The target is the Toprim domain of RecR, a DNA recombination and repair protein, from Levilactobacillus brevis. Its site is a largely helical surface, with neighbouring loops, where hydrophobic side chains lie among charged ones.

The target sequence: THVLVVEQPKDIMVMEKMKEYHGLYHVLHGVMSPIEGKGPEDLNIASLINRLQQNPNIKEVIIATNATPEGEATAMYLSRLIKPAGIKVTRLAHGLS

The starting binder, a nanobody numbered sequentially along its chain: EVQLVESGGGTVQPGGSLRLSCEVSGTDFSKIDTGWDRQAPGKQRELVATIVGKSLLIYADSVKGRFAISRDKDKNTVYLEMNNLKPEDTAVYYCDVFYIDRATNEWVLSWGQGTQVTVSS

Co-folded model of the target and the binder:
């Protein structure tokens, strides 16, 4: 089972229109942003980690934050936290063509 | 400048215990993620344990139940208690911090020089 991590609820609609993804979603409600003063605690990151810990059938997390410095920093942060649990982490900005 | 000084490594027999310490300076200890990575010979560096924000603890599956991470804000120190050590735990252990570099407005992950842990079989 897969979880696709997006920045905003509207991103789900974008992905659904493509009809290519049929898994679960997790919405962060933002990205880590030094300028806006947003750190990991201001995002739905703890809830993502808890969701993964409670659902061992989730084998892959796909990170679909935007290809901006903030989106990439958020993706790197999430990947570092999730991979040690043996969960495959994929970065969508590198794989979508 | 952020500085990280690890200590507590050494050689121990299987089933033994060690306590690693890392003193962190040059940043606001209350506003950073702190943790431990390790790198065994021929392997990629991997996260062992981290403290996210104030209280969320994350452990690699391979160490869950055997290792405990904690910190002392008054001493700016993060600890890794390592129990029931196994030969596969042999690695260089690195203290790490994840913080905002205010000069660049970028998130940065920094590591210390590492401390060797060897578990002889």
């Amino acid at each position: 089972t897969h979880v696709l991590v997006v920045e905003q609820p509207k991103d789900i609609m974008v992905m659904e229109k493509m009809k290519e993804y049929h898994g679960l979603y997790h919405v962060l409600h933002g990205v880590m942003s030094p300028i806006e003063g947003k750190g990991p605690e201001d995002l739905n990151i703890a809830s993502l980690i808890n969701r993964l810990q409670q659902n061992p059938n989730i084998k892959e997390v796909i990170i679909a934050t935007n290809a901006t410095p903030e989106g990439e920093a958020t993706a790197m942060y999430l990947s570092r936290l999730i991979k040690p649990a043996g969960i495959k982490v994929t970065r969508l900005a590198h794989g979508l063509s | 400048e952020v500085q990280l000084v690890e200590s507590g490594g050494g050689t121990v027999q299987p089933g033994g215990s060690l306590r690693l310490s890392c003193e962190v300076s040059g940043t606001d200890f209350s506003k950073i993620d702190t943790g431990w990575d390790r790198q065994a010979p021929g392997k990629q560096r991997e996260l062992v344990a981290t403290i996210v924000g104030k209280s969320l603890l994350i452990y690699a599956d391979s160490v869950k139940g055997r290792f405990a991470i904690s910190r002392d804000k008054d001493k700016n120190t993060v600890y890794l208690e390592m129990n029931n050590l196994k030969p596969e735990d042999t690695a260089v252990y690195y203290c790490d911090v994840f913080y905002i570099d205010r000069a660049t407005n970028e998130w940065v992950l920094s590591w210390g020089q590492g401390t060797q842990v060897t578990v002889s079989s």

All the structures and outcomes here are model predictions, and none was tested experimentally. At the outset, the nanobody's CDR2 lay against the target's Ala46, Ile49 and Leu81, its CDR3 reached the stretch from Met32 to Pro40, and its Asp37 and Asp96 formed salt bridges with the target's Arg80.

Introduced into this binder, Leu57→Lys + Tyr99→His + Ile100→Ala was predicted to be neutral for binding. Position 57 only grazed the target's Gln53 either way, and 99 made no lasting contact. Ala100 let go of the target's Pro34, while the binder's Asn105 picked up Ile35, perhaps an even trade. The starting design stayed.

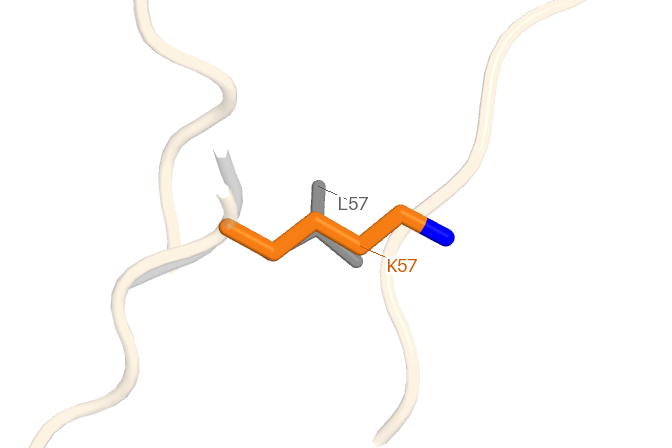
Leu57→Lys, with no target residue near enough to draw; close-ups show old side chains in gray, new ones in orange and target residues in blue. These views use one predicted model apiece and draw its polar contacts as dashes; a bond that most other predictions lack is treated as absent in the text.

For Leu56→Pro + Asp96→Arg, the computed call was that binding was far down. No reliable pose emerged. Leu56 in CDR2 had rested on the target's Ala46 and Ile49. Proline could have distorted that loop, and arginine at 96 would put a positive charge opposite Arg80.

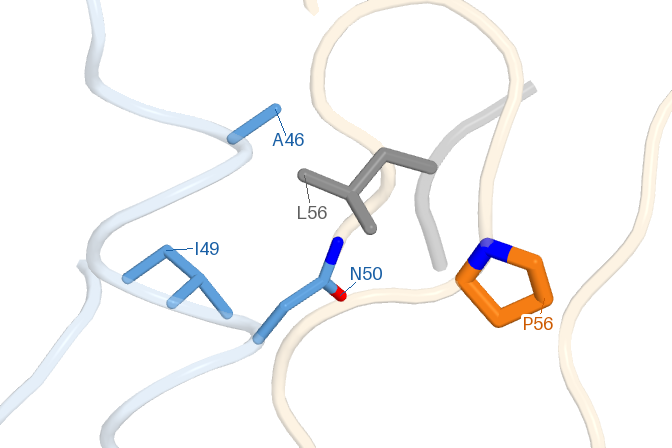
Leu56→Pro beside the target's Ala46, Ile49 and Asn50.

With Leu109→Val applied, predicted binding was reduced. This CDR3 leucine had leaned on the target's Arg80. The candidate could not be placed with confidence, but valine may simply be too short to reach.

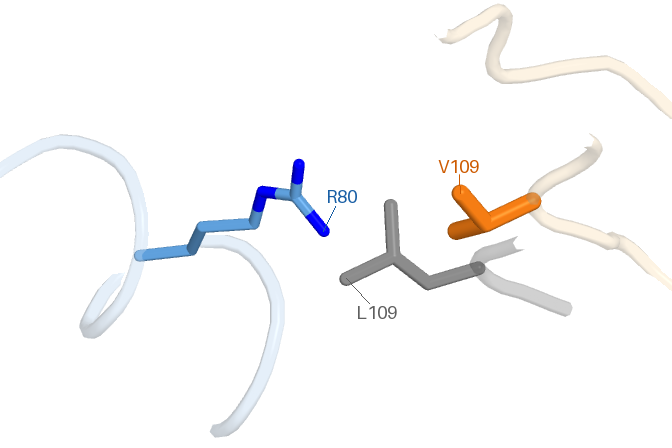
Leu109→Val beside the target's Arg80.

Checked in silico, Asp33→Phe + Ile58→His + Trp107→Leu looked like a major downgrade. Its pose was uncertain, and the edits struck separate patches: Asp33's hydrogen bond to the target's Tyr77, Ile58's packing on Ile49 and Leu81, and Trp107's spread over Met32, Pro34, Gly39 and Pro40. No single edit could be blamed.

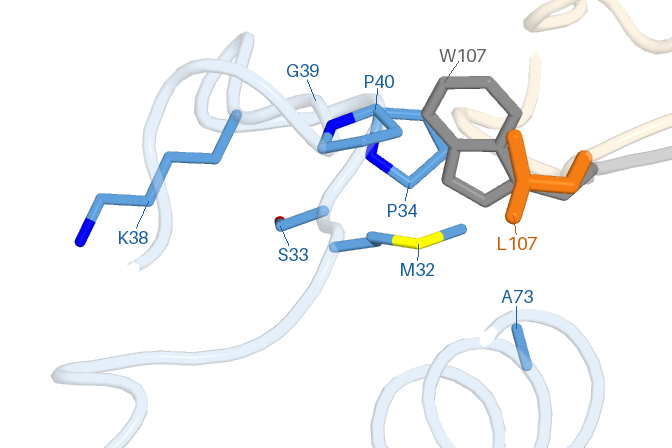
Trp107→Leu, laid onto the earlier pose, near the target's Met32, Pro34 and Pro40.

Binding was modelled for Asp33→Asn + Phe98→Leu, which helped greatly. Asn33 in CDR1 gave up the hydrogen bond to the target's Tyr77 and settled against Pro40. Leu98 in CDR3 kept Tyr77 and exchanged Met32 for Pro40, while the binder's Trp107 added packing on Lys38. The pair may have fitted more snugly around Pro40, and it became the best design so far.

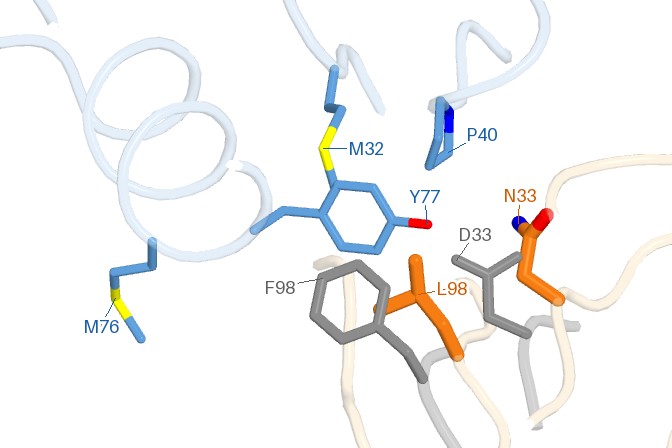
Asp33→Asn + Phe98→Leu among the target's Met32, Pro40 and Tyr77.

In this new background, Asp96→Arg + Leu98→Ser + Ile100→Leu was a severe predicted setback. No dependable pose was found. Arginine again faced the target's Arg80, and small, polar serine would cover little of Pro40 and Tyr77, so either could have outweighed the conservative edit beside Pro34.

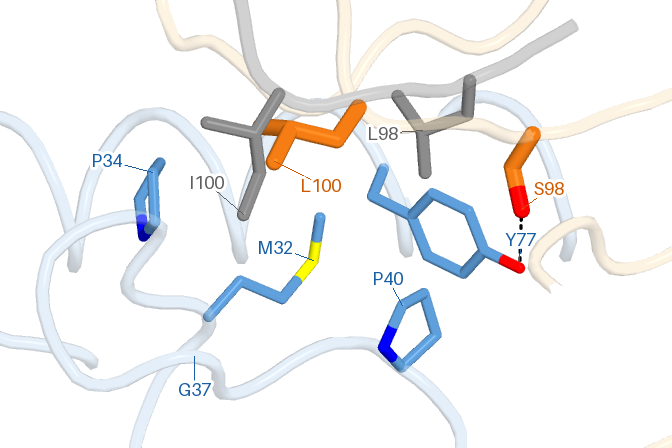
Leu98→Ser + Ile100→Leu near the target's Pro34, Pro40 and Tyr77.

The prediction for Gly53→His + Ile58→Glu + Leu109→Arg had binding sharply down. The complex was too uncertain to read. Plausibly, glutamate suited the target's oily Ile49 and Leu81 poorly, arginine repelled Arg80, or histidine crowded Glu41.

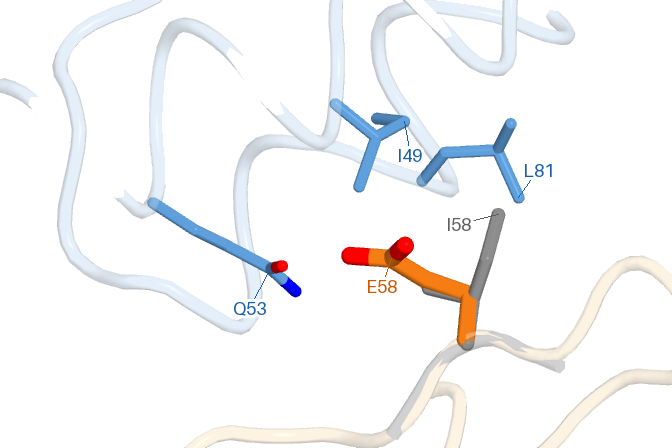
Ile58→Glu, laid onto the earlier pose, near the target's Ile49, Gln53 and Leu81.

With Ile58→Arg alone, binding was expected to weaken. This CDR2 arginine still lay against the target's Ile49, but replaced packing on Leu81 with a hydrogen bond to its backbone. That bond apparently did not repay the lost hydrophobic contact.

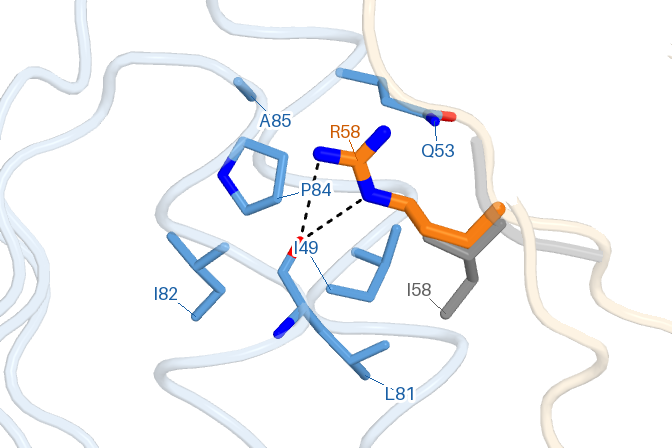
Ile58→Arg near the target's Ile49, Leu81 and Pro84.

On the computer, Asp96→Gly + Leu98→Trp + Asn105→Trp looked like a large downgrade. Glycine erased a salt bridge to the target's Arg80. Trp98 touched Met32, Met76 and Tyr77 but left Pro40, and Trp105 met Pro34. The binder's framework also lost packing on Leu81 and Ala85. The added bulk seemingly could not offset these losses.

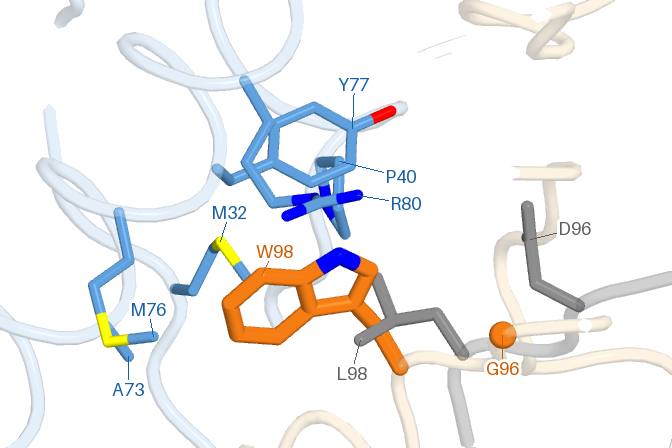
Asp96→Gly + Leu98→Trp near the target's Met76, Tyr77 and Arg80.

When evaluated, Val52→Thr + Lys54→Ser + Leu98→Tyr hurt predicted binding badly. The CDR2 loop gained hydrogen bonds to the target's Glu41, and the binder's Asn33 gained one to Tyr77. However, binder positions 33, 52 and 98 all stopped packing on Pro40, with Tyr98 lying on Met32 and Tyr77. Covering that proline may have mattered more than the polar gains.

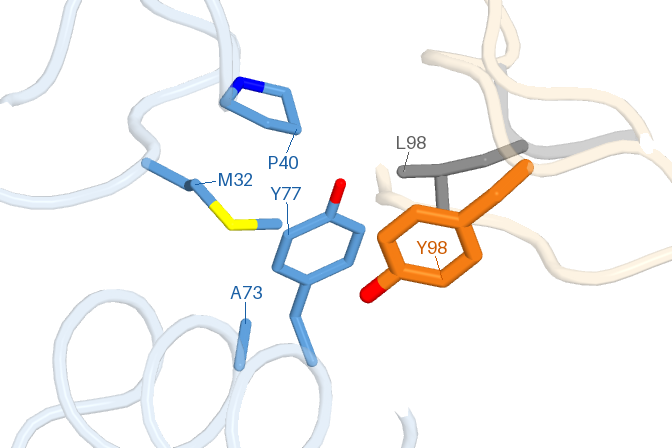
Leu98→Tyr among the target's Met32, Pro40 and Tyr77.

Introducing Ile100→Trp + Trp107→Asp + Leu109→Tyr was a heavy setback for modelled binding. No convincing pose remained. Aspartate could hardly imitate Trp107, which had covered the target from Met32 to Pro40 and hydrogen-bonded to Lys38's backbone. Larger rings beside Pro34 and Arg80 may have added crowding.

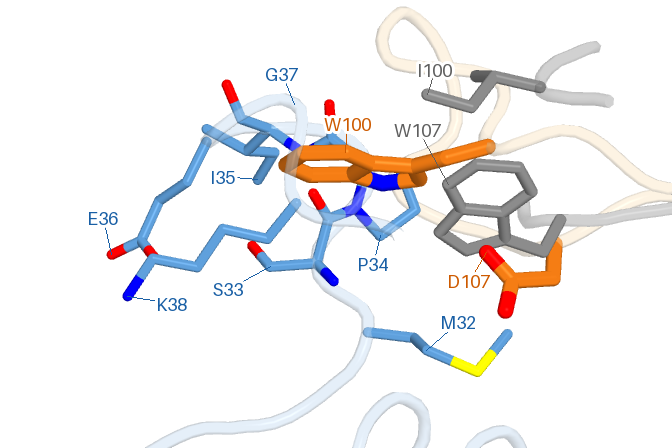
Ile100→Trp + Trp107→Asp, laid onto the earlier pose, along the target's Met32 to Lys38.

For Trp107→Val by itself, the forecast was binding far down. This edit alone left the pose unresolved. Valine is hydrophobic too, so what was missing was probably tryptophan's broad ring, its hydrogen-bond donor, or both.

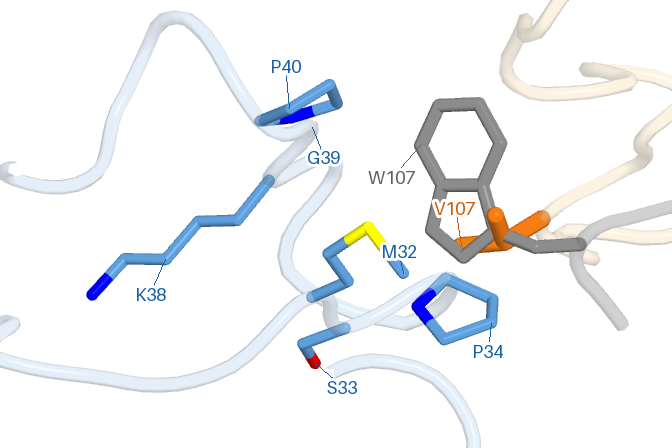
Trp107→Val facing the target's Met32, Pro34, Lys38 and Pro40.

With Ile58→Gly applied, computed binding was reduced. Glycine made no sustained contact where isoleucine had bridged the target's Ile49 and Leu81. Like the arginine result, this suggested that the patch wanted hydrophobic cover.

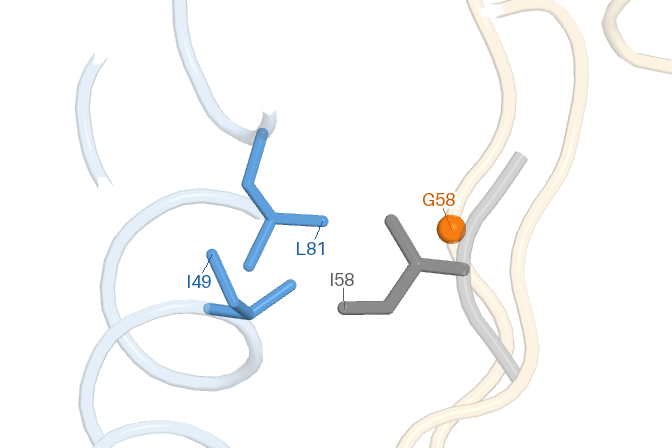
Ile58→Gly opposite the target's Ile49 and Leu81.

Checked in silico, Glu106→Leu looked like an upgrade. The CDR3 glutamate had merely brushed the target's Pro34, whereas leucine packed on Pro69 and Glu70. It likely helped by covering new surface and removing a negative charge near Glu70. Although the binder's Asn33 slipped off Pro40 and its Trp107 packed less on Lys38, this became the best design so far.

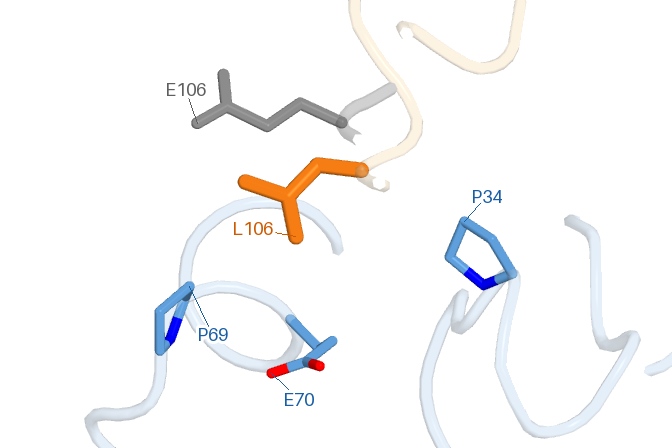
Glu106→Leu near the target's Pro34, Pro69 and Glu70.

Binding was then computed for Gly53→Gln + Asp96→Glu + Leu106→Ile, which hurt considerably. Gln53 in the binder hydrogen-bonded to the target's backbone at Pro40, Glu41 and Leu43, Glu96 kept the Arg80 salt bridge, and Ile106 held Pro69 but lost Glu70. With packing gained elsewhere too, the contacts did not explain so large a fall.

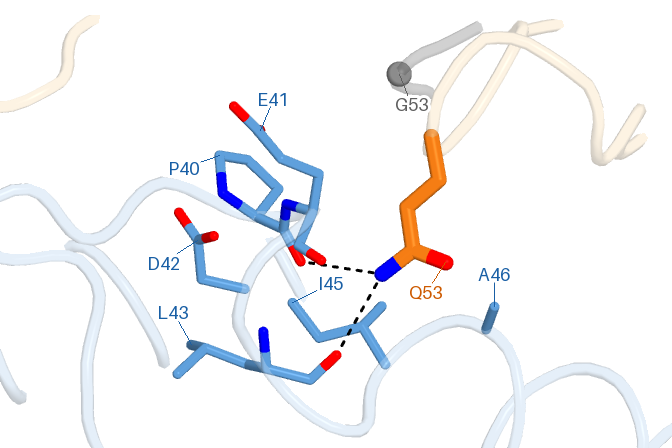
Gly53→Gln near the target's Pro40, Glu41, Leu43 and Ala46.

Introduced together, Ser30→Asp + Leu56→Phe + Ile100→Ala gave a predicted improvement. Leu56 had by then packed only on the target's Ala46, while phenylalanine extended to Ile49 and Asn50. Position 30 stayed clear of the target, Ala100 retained Pro34, and the binder's Asn105 and Trp107 gained Ile35 and Ser33, respectively. The larger ring was a plausible contributor, though never tried alone. All three edits entered the best design so far.

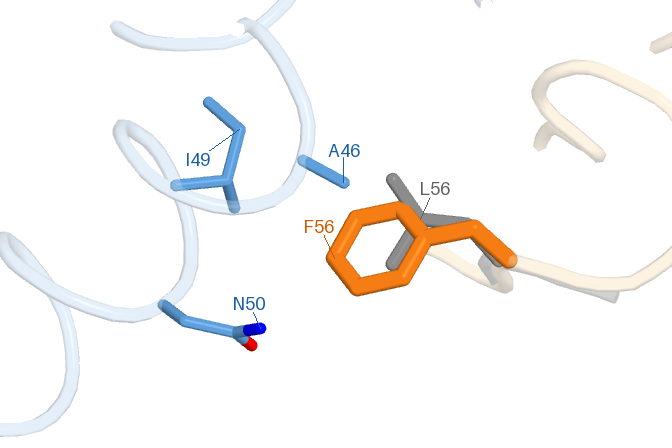
Leu56→Phe against the target's Ala46, Ile49 and Asn50.

The call for Phe56→Tyr + Trp107→Asn was that modelled binding was steeply down. There was no trustworthy pose. Losing Trp107's broad contact had been damaging on its own, so little could be learned about adding a hydroxyl at 56.

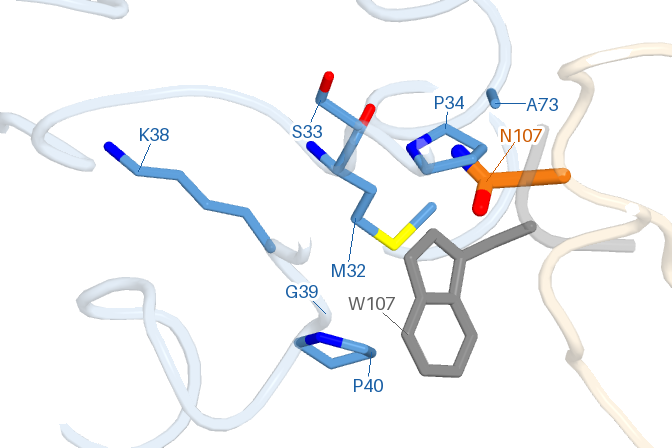
Trp107→Asn facing the target's Met32, Pro34, Lys38 and Pro40.

With Thr104→Ile + Asn105→Leu applied, predicted binding was maintained. Position 104 in CDR3 stayed off the target, and leucine touched the target's Ile35 as asparagine had. The extra hydrophobicity apparently found nothing new to cover, and the edits were not kept.

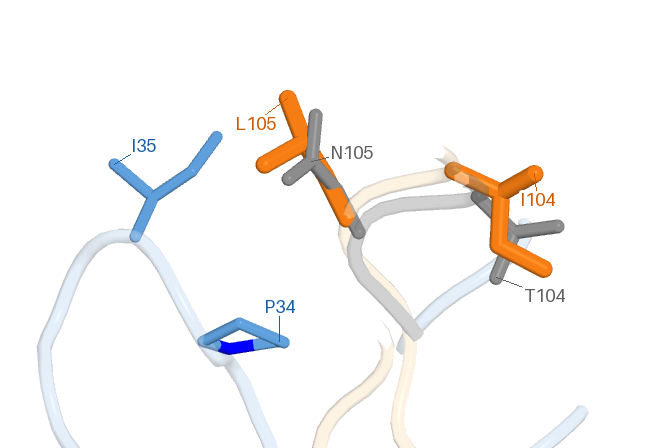
Thr104→Ile + Asn105→Leu near the target's Pro34 and Ile35.

The best design overall therefore carried Ser30→Asp + Asp33→Asn + Leu56→Phe + Phe98→Leu + Ile100→Ala + Glu106→Leu. It had a confidently modelled interface and was predicted to bind far better than the start.

Its sequence: EVQLVESGGGTVQPGGSLRLSCEVSGTDFDKINTGWDRQAPGKQRELVATIVGKSFLIYADSVKGRFAISRDKDKNTVYLEMNNLKPEDTAVYYCDVLYADRATNLWVLSWGQGTQVTVSS

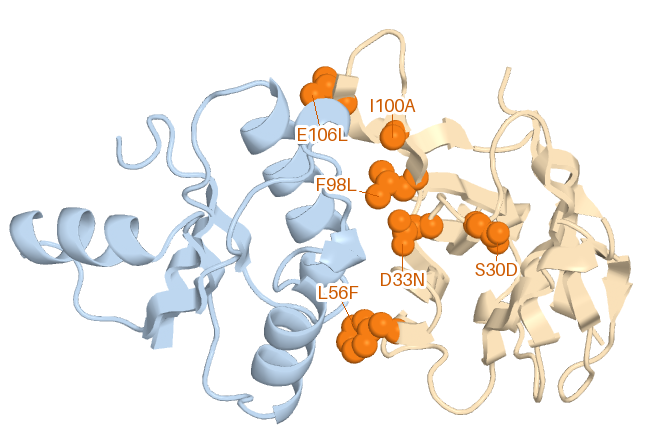
The final complex, with the target in pale blue, the binder in pale orange and side chains that differ from the start as orange spheres.

So what does this target want? The predictions favored tryptophan at binder position 107, spread from the target's Met32 to Pro40, isoleucine at 58 over Ile49 and Leu81, and leucines at 106 against Pro69 and Glu70 and at 109 against Arg80. Single edits supported each of those choices. With less direct evidence, they favored leucine at 98 and valine at 52 on Pro40, phenylalanine at 56 near Ile49, and aspartates at 37 and 96 facing Arg80, though 37 was never varied.

The predictions argued against shrinking 107 or 109, stripping or charging 58, placing positive charge opposite Arg80, and trading hydrophobic packing for hydrogen bonds. Aromatic rings at 98 and larger residues at 53 also fared poorly, although only in combination with other edits.